Recognition of a DUF86 domain-containing protein by a helical minibinder

A surface that mixes hydrocarbon with charged and polar groups poses a double problem: a partner must cover the nonpolar side chains while compensating the polar ones for the water they lose. Here such a surface, formed by helices and loops of a DUF86 domain-containing protein, was the target for a ranked series of variants of a 78-residue minibinder. All structures and rankings were computed estimates of the interface, untested by experiment.

Target sequence: MQREALKYLYDILAAAEKVQRFVAGSSEDDYLSDELLQSAVERQFEIIGEAIGKLHKIAPDEAERFVDYKKMIAFRNVLIHGYATIDPVIVWGVVESNLNDVLNQAREALSAD

Starting binder: SLAAIGERHRRRIDNGMLLAIIFDLGEAEARYQELGEEDDEERQEDSRAVVREYAEEEGMTLDEMIQAFAALIIAARQ

A model of the two together, with the target as the first chain:
């Protein structure tokens, strides 16, 4: 696997692990009332989406193994634009429905190399 | 079943993400039309690729959908 692809995979893993640590012990209600936590989690999803996008340019087969990779890449654009405050319910839903898959795929990809 | 509940919840979140992306494309288009503000072309294509299938399922071209959202955004500001 290319050195640059390994860098992007590591960036994805590190950011996903930060989200996992940041939300540890938090309920949905805790998240919805904590603007600092929301900002921290959103920043990590910006990093994840950007890294998946960059990975896709140089190693598309690796990027395409991430569940919903296209949505994750596009979600970065919503977060970066900042046209309006994104609904924290949606971001929390991404934590609940996507985070573990992102962690598992990044770990699997890095262990295979 | 828990599996069925989990799948319905995931679809609700997926739909919310898709709507956020479509609204973001509509806002970018509204800003382009009213202010001449350009957006990153590669990022736009990433977002367009995701919502193109959704627009087709709704019986619209992607351009029709983006223009509809942009028009609603512009009208809401009038």
């Amino acid at each position: 696997m290319q050195r640059e692809a390994l860098k992007y995979l590591y960036d994805i893993l590190a950011a996903a692990e930060k989200v996992q640590r940041f939300v540890a012990g938090s309920s949905e209600d805790d998240y919805l009332s904590d603007e600092l936590l929301q900002s921290a989690v959103e920043r990590q999803f910006e990093i994840i989406g950007e890294a998946i996008g960059k990975l896709h340019k140089i190693a598309p087969d690796e990027a395409e193994r991430f569940v919903d990779y296209k949505k994750m890449i596009a979600f970065r654009n919503v977060l970066i634009h900042g046209y309006a405050t994104i609904d924290p319910v949606i971001v929390w839903g991404v934590v609940e429905s996507n985070l573990n898959d992102v962690l598992n795929q990044a770990r699997e990809a890095l262990s295979a190399d | 079943s828990l599996a069925a509940i989990g799948e319905r919840h995931r679809r609700r979140i997926d739909n919310g993400m898709l709507l956020a992306i479509i609204f973001d494309l509509g806002e970018a288009e509204a800003r382009y039309q009213e202010l001449g503000e350009e957006d990153d072309e590669e990022r736009q294509e990433d977002s367009r690729a995701v919502v193109r299938e959704y627009a087709e399922e709704e019986g619209m071209t992607l351009d029709e959908m983006i223009q509809a959202f942009a028009a609603l955004i512009i009208a809401a500001r009038q």

In the starting model, the binder's second helix laid Met17 against the target's Lys71, Phe75 and Val94, and Ile21 against Ala74 and Val78. Farther along, its Asp24, Glu27, Ala28 and Arg31 gathered around target Tyr83. The first and third helices added flanking contacts, including salt bridges. Each mutant was made from and compared with the reference, the best design so far, which was initially this one.

The D24E mutant scored below the reference. Binder Asp24 had touched the target's Val78, His81 and Tyr83 and hydrogen-bonded to His81. Glutamate kept that bond but traded Tyr83 for Asn77, while binder Asp39 lost its own hold on the histidine. With charge unchanged, the extra methylene was the likely difficulty.

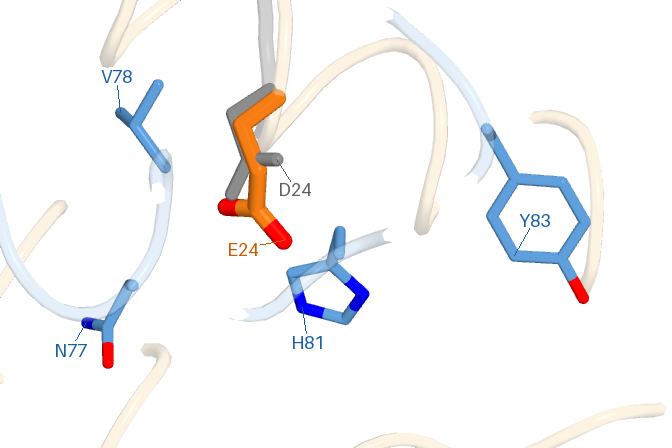
D24E, with the old side chain in gray, the new one in orange, and target Asn77, Val78, His81 and Tyr83 in blue. Dashes in these pictures mark polar contacts in a single prediction; the discussion ignores those that don't recur across predictions.

R43L fell far below the reference. On the binder's third helix, Arg43 had rested against target Arg76 and Asn77, with a backbone hydrogen bond to the latter. Leucine removed a close pairing of positive charges, yet no reliable complex was predicted, leaving the cause uncertain.

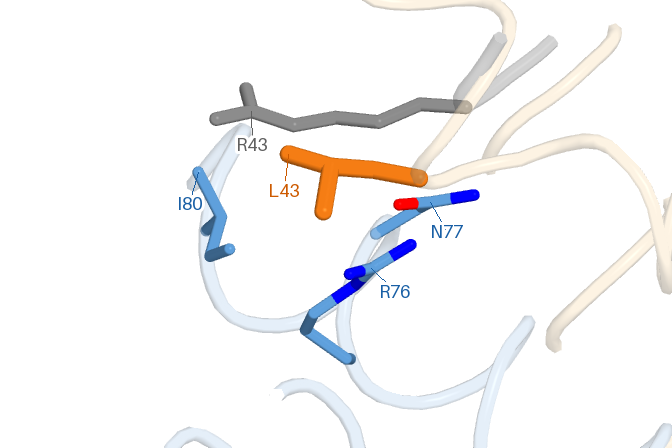
R43L overlaid on the reference pose, beside target Arg76, Asn77 and Ile80.

The double mutant R12T/D46Y also scored far below. Binder Arg12 had made no persistent contact, whereas Asp46 had lain against target Ile73. The bulky tyrosine was therefore the likelier cause, but the mutant could not be placed with confidence and neither mutation was tested alone.

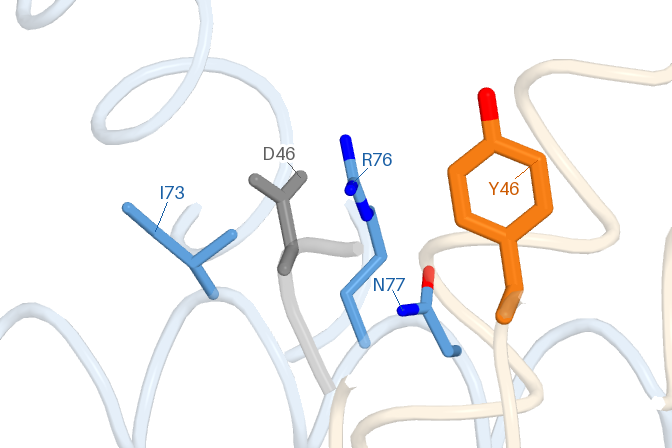
D46Y overlaid on the reference pose, near target Ile73, Arg76 and Asn77.

With D39S, the binder scored below the reference. Asp39, in the loop before its third helix, had touched and hydrogen-bonded to target His81. Serine made no lasting contact, and packing also lapsed between binder Arg43 and target Asn77, and between binder Val50 and target Ala74. The loop may have influenced how that helix sat.

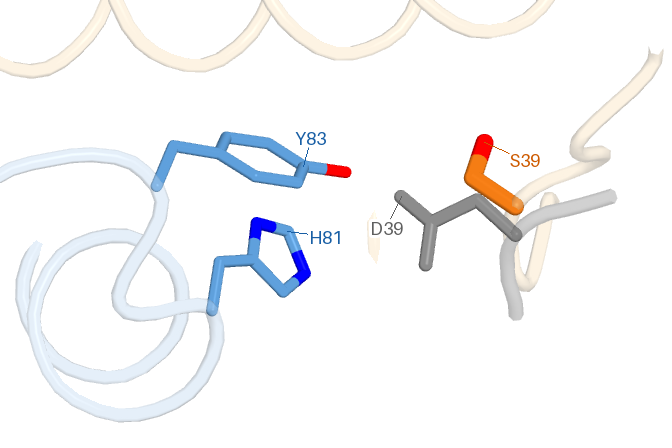
D39S with target His81 and Tyr83.

D24L came out far below the reference. Leucine resembles aspartate in branching and might have suited target Val78, but its side chain cannot hydrogen-bond to His81. No dependable binding geometry emerged, suggesting that shape alone was insufficient here.

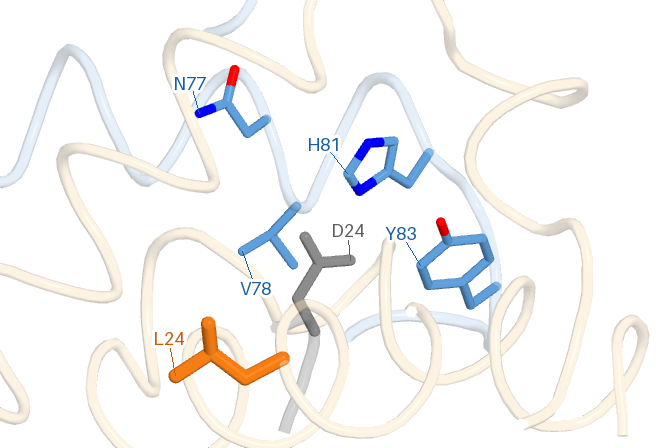
D24L on the reference pose, with target Asn77, Val78, His81 and Tyr83.

I13Q/E27Y scored about level with the reference and was not retained. Binder Gln13 gave up the isoleucine's contacts with target Gly93 and Val94, while binder Tyr27 kept target Tyr83 and added Ala84. Among other changes, the hydrogen bond from binder His9 to target Glu96 disappeared. Gains and losses may have cancelled, or both may have been small.

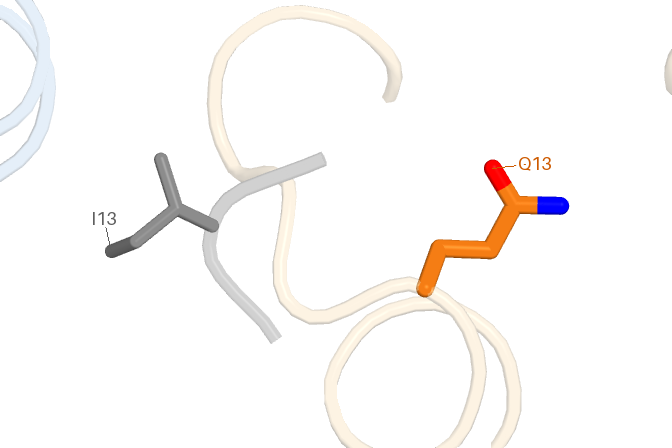
I13Q, with the earlier binder superimposed on the mutant's pose.

The D24L/S47T mutant ranked below the reference. The binder adopted a different orientation, in which Leu24 touched only target Val78 and Thr47 lacked the serine's hydrogen bond to target Asn77. The drop was smaller than for D24L alone, although the contacts did not reveal why threonine softened it.

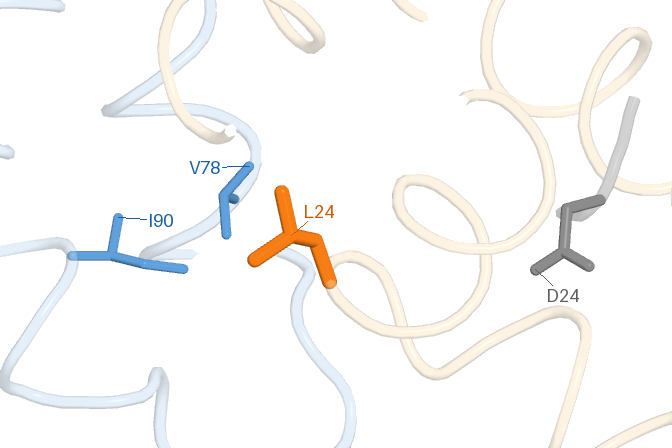
D24L in the mutant's pose, near target Val78 and Ile90.

L18D/R31A scored far below the reference. Binder Leu18 had only grazed target Lys71, and binder Arg31 had leaned on target Tyr83. Aspartate might have paired with the lysine, but no trustworthy complex resulted. Its poor helix propensity and the loss of the long arginine were both plausible causes.

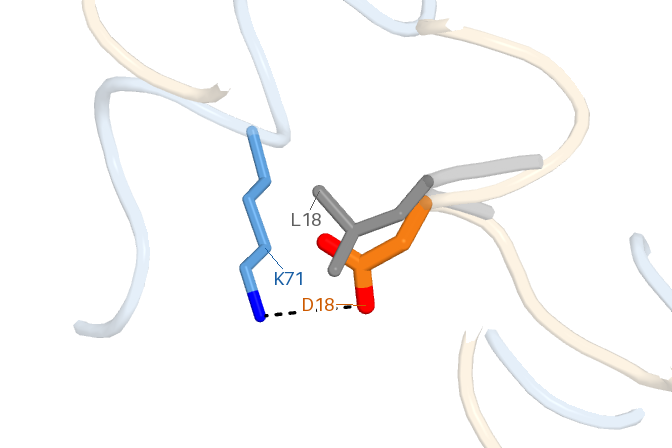
L18D beside target Lys71.

D39P scored far above the reference and replaced it. Like serine, proline gave up target His81 and made no persistent contact. The gains lay elsewhere: binder Asn15 met target Lys71, and binder Met17 reached target Asp68 and Met72. Binder Asp14 no longer sat near the like charge of Asp68, although His9 and Ile13 lost their respective contacts with target Glu96 and Gly93. Proline restricts the backbone as serine cannot, so it may have shaped the loop in a way that seated the helices better.

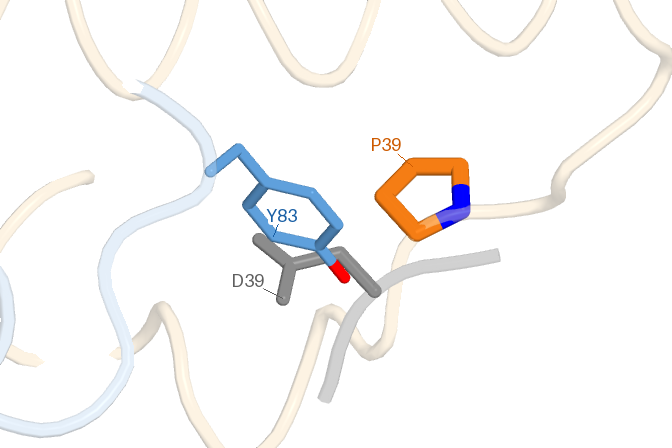
D39P in the mutant's pose, with target Tyr83.

On this new background, D46T fell far below the reference. Binder Asp46 had contacted target Ile73 and Ala74, whereas threonine contacted Lys70 and Ile73. The binder's Asn15 and Leu18 left target Lys71, and its Arg43 again approached the positive charge of target Arg76. A β-branched residue may have fitted the third helix poorly.

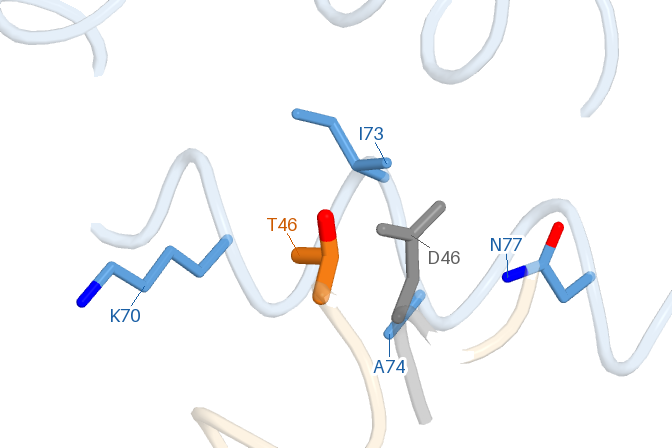
D46T among target Lys70, Ile73, Ala74 and Asn77.

D24L, repeated with Pro39 present, again scored far below. In this reference binder Asp24 simply rested on target Val78, yet leucine still left the complex poorly defined. Loss of the bond to target His81 could therefore not be the whole explanation for the preference for aspartate.

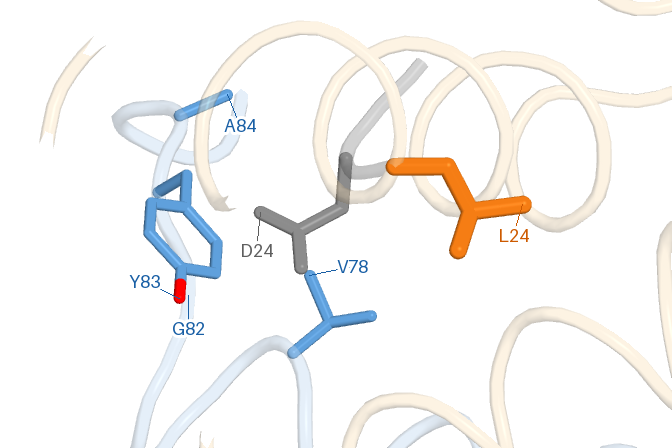
D24L on the reference pose, with target Val78, Gly82, Tyr83 and Ala84.

N15Y placed far below the reference. Asn15, in the binder's first loop, had lain against target Lys71, but tyrosine found no stable partner. Binder Met17 withdrew from target Asp68 and Met72, and binder Asp14 returned to the vicinity of Asp68 and Lys71. The ring was perhaps too large for the previous arrangement.

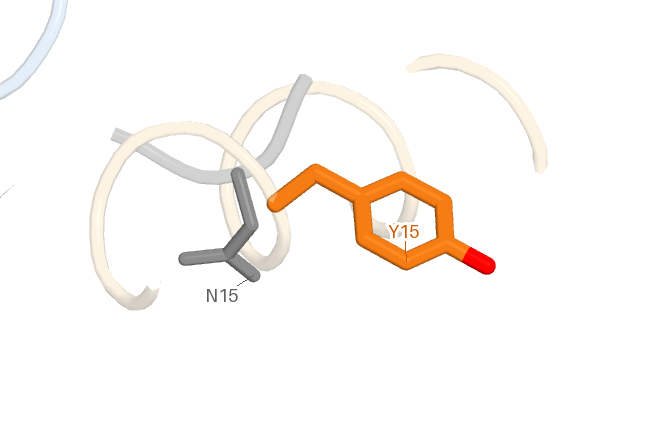
N15Y, with the earlier binder superimposed on the mutant's pose.

For D24F/E27M, the result was far below the reference. The binder's two carboxylate side chains had touched target Val78 and Tyr83, respectively, and their nonpolar replacements yielded no convincing placement. This agreed with the other substitutions at position 24, although the methionine's share was unknown.

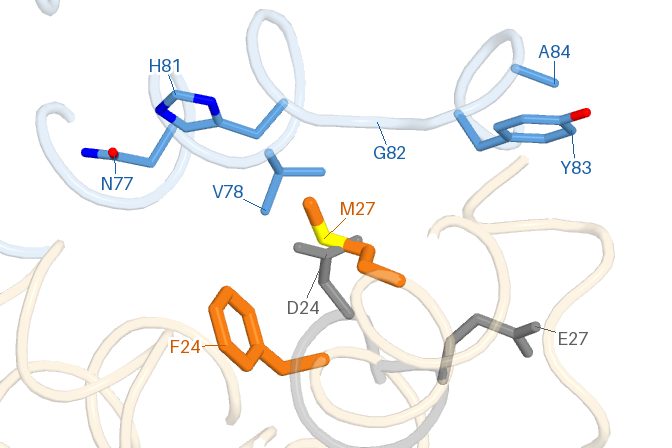
D24F/E27M with target Asn77, Val78, His81, Gly82, Tyr83 and Ala84.

R31Q/E53D likewise scored far below. Binder Gln31 only brushed target Tyr83, where arginine had packed, and the shorter Asp53 lost a marginal contact with target Lys70. The binder shifted, drawing its Met17 away from target Asp68 and Met72. Reduced reach at either position could have been responsible.

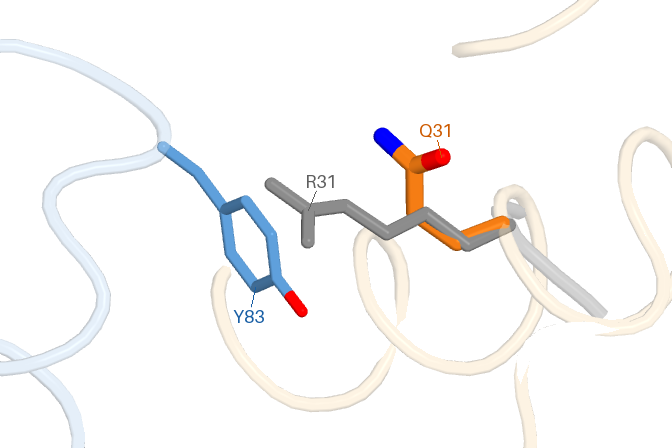
R31Q in the mutant's pose, beside target Tyr83.

The R43L/E53L mutant ranked far below the reference. Binder Leu43 preserved the backbone hydrogen bond to target Asn77 and packed against that residue, while Leu53 made no regular contact. As the binder moved, its Ile13 gained target Ile90 and Gly93, but its Asn15 lost Lys71 and its Met17 lost Asp68 and Met72. The new packing apparently did not repay those losses.

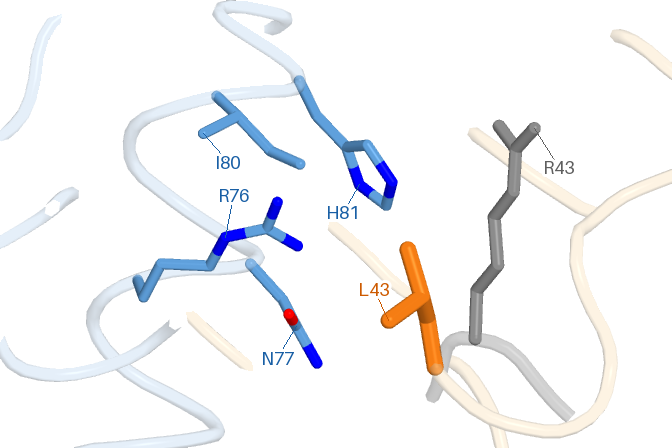
R43L in the mutant's pose, with target Arg76, Asn77, Ile80 and His81.

D24Y/D46Y scored far below the reference. The binder's aspartates had touched target Val78 from position 24, and Ile73 and Ala74 from position 46. Neither tyrosine held a contact, and the binder lay in another orientation, suggesting that at least one ring could not be accommodated.

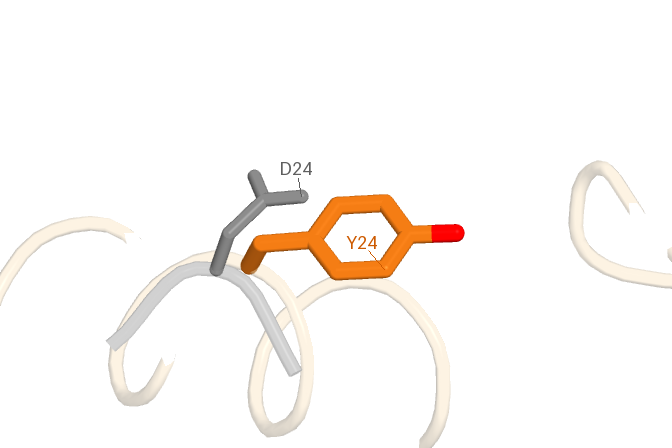
D24Y, with the earlier binder superimposed on the mutant's pose.

A4E/M17F scored above the reference and was carried forward. Binder position 4 had no persistent contact before or after. Phe17 retained the methionine's target partners, Asp68, Lys71, Met72, Phe75 and Val94, and added Phe45, Asn98 and Val102. Hydrogen bonds formed from binder Asn15 and the backbone of Gly16 and Phe17 to target Asn98, and from Gly16 to target Ser97, although some packing elsewhere was lost. The rigid ring probably filled this largely nonpolar pocket more fully, but its effect was not separated from that of A4E.

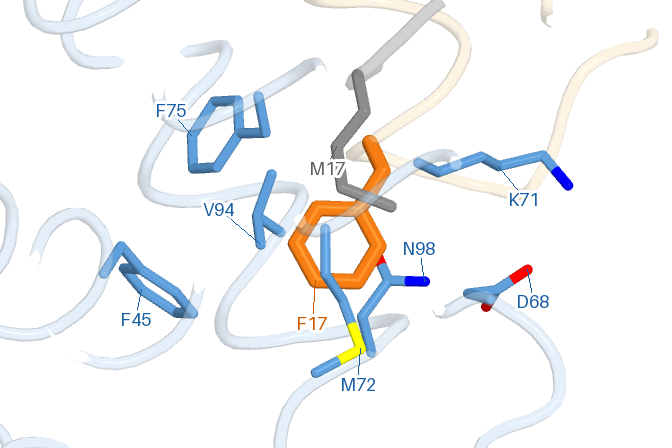
M17F among target Phe45, Asp68, Lys71, Met72, Phe75, Val94 and Asn98.

The best design overall was thus A4E/M17F/D39P, which scored far above the start and had a confidently predicted interface.

Final sequence: SLAEIGERHRRRIDNGFLLAIIFDLGEAEARYQELGEEPDEERQEDSRAVVREYAEEEGMTLDEMIQAFAALIIAARQ

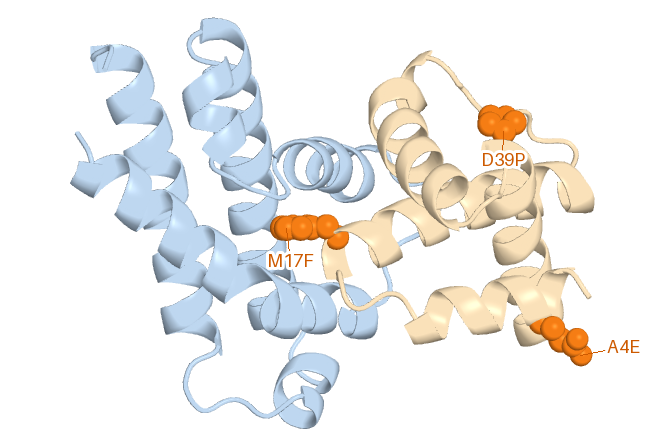
The final complex, with the target in pale blue, the binder in pale orange, and the A4E/M17F/D39P side chains as orange spheres.

Taken together, the predictions favored a large hydrophobic side chain at binder position 17, phenylalanine in the best design, seated among target Phe45, Met72, Phe75, Val94 and Val102. Beside it, the compact Asn15 and Gly16 supplied hydrogen bonds around target Ser97 and Asn98. A second patch centered on target Tyr83, met by binder Glu27, Ala28 and the long Arg31. Aspartate was preferred at binder positions 24 and 46, where in the final model it combined packing with hydrogen bonds to the target's Tyr83 backbone and Asn77, respectively. Proline was favored at binder position 39, apparently for loop shape rather than contact. The predictions argued against longer or nonpolar residues at binder position 24, threonine at 46, tyrosine at 15, serine at 39 and leucine at 43. Added hydrophobic bulk accompanied a better predicted interface only where the target offered a pocket to receive it.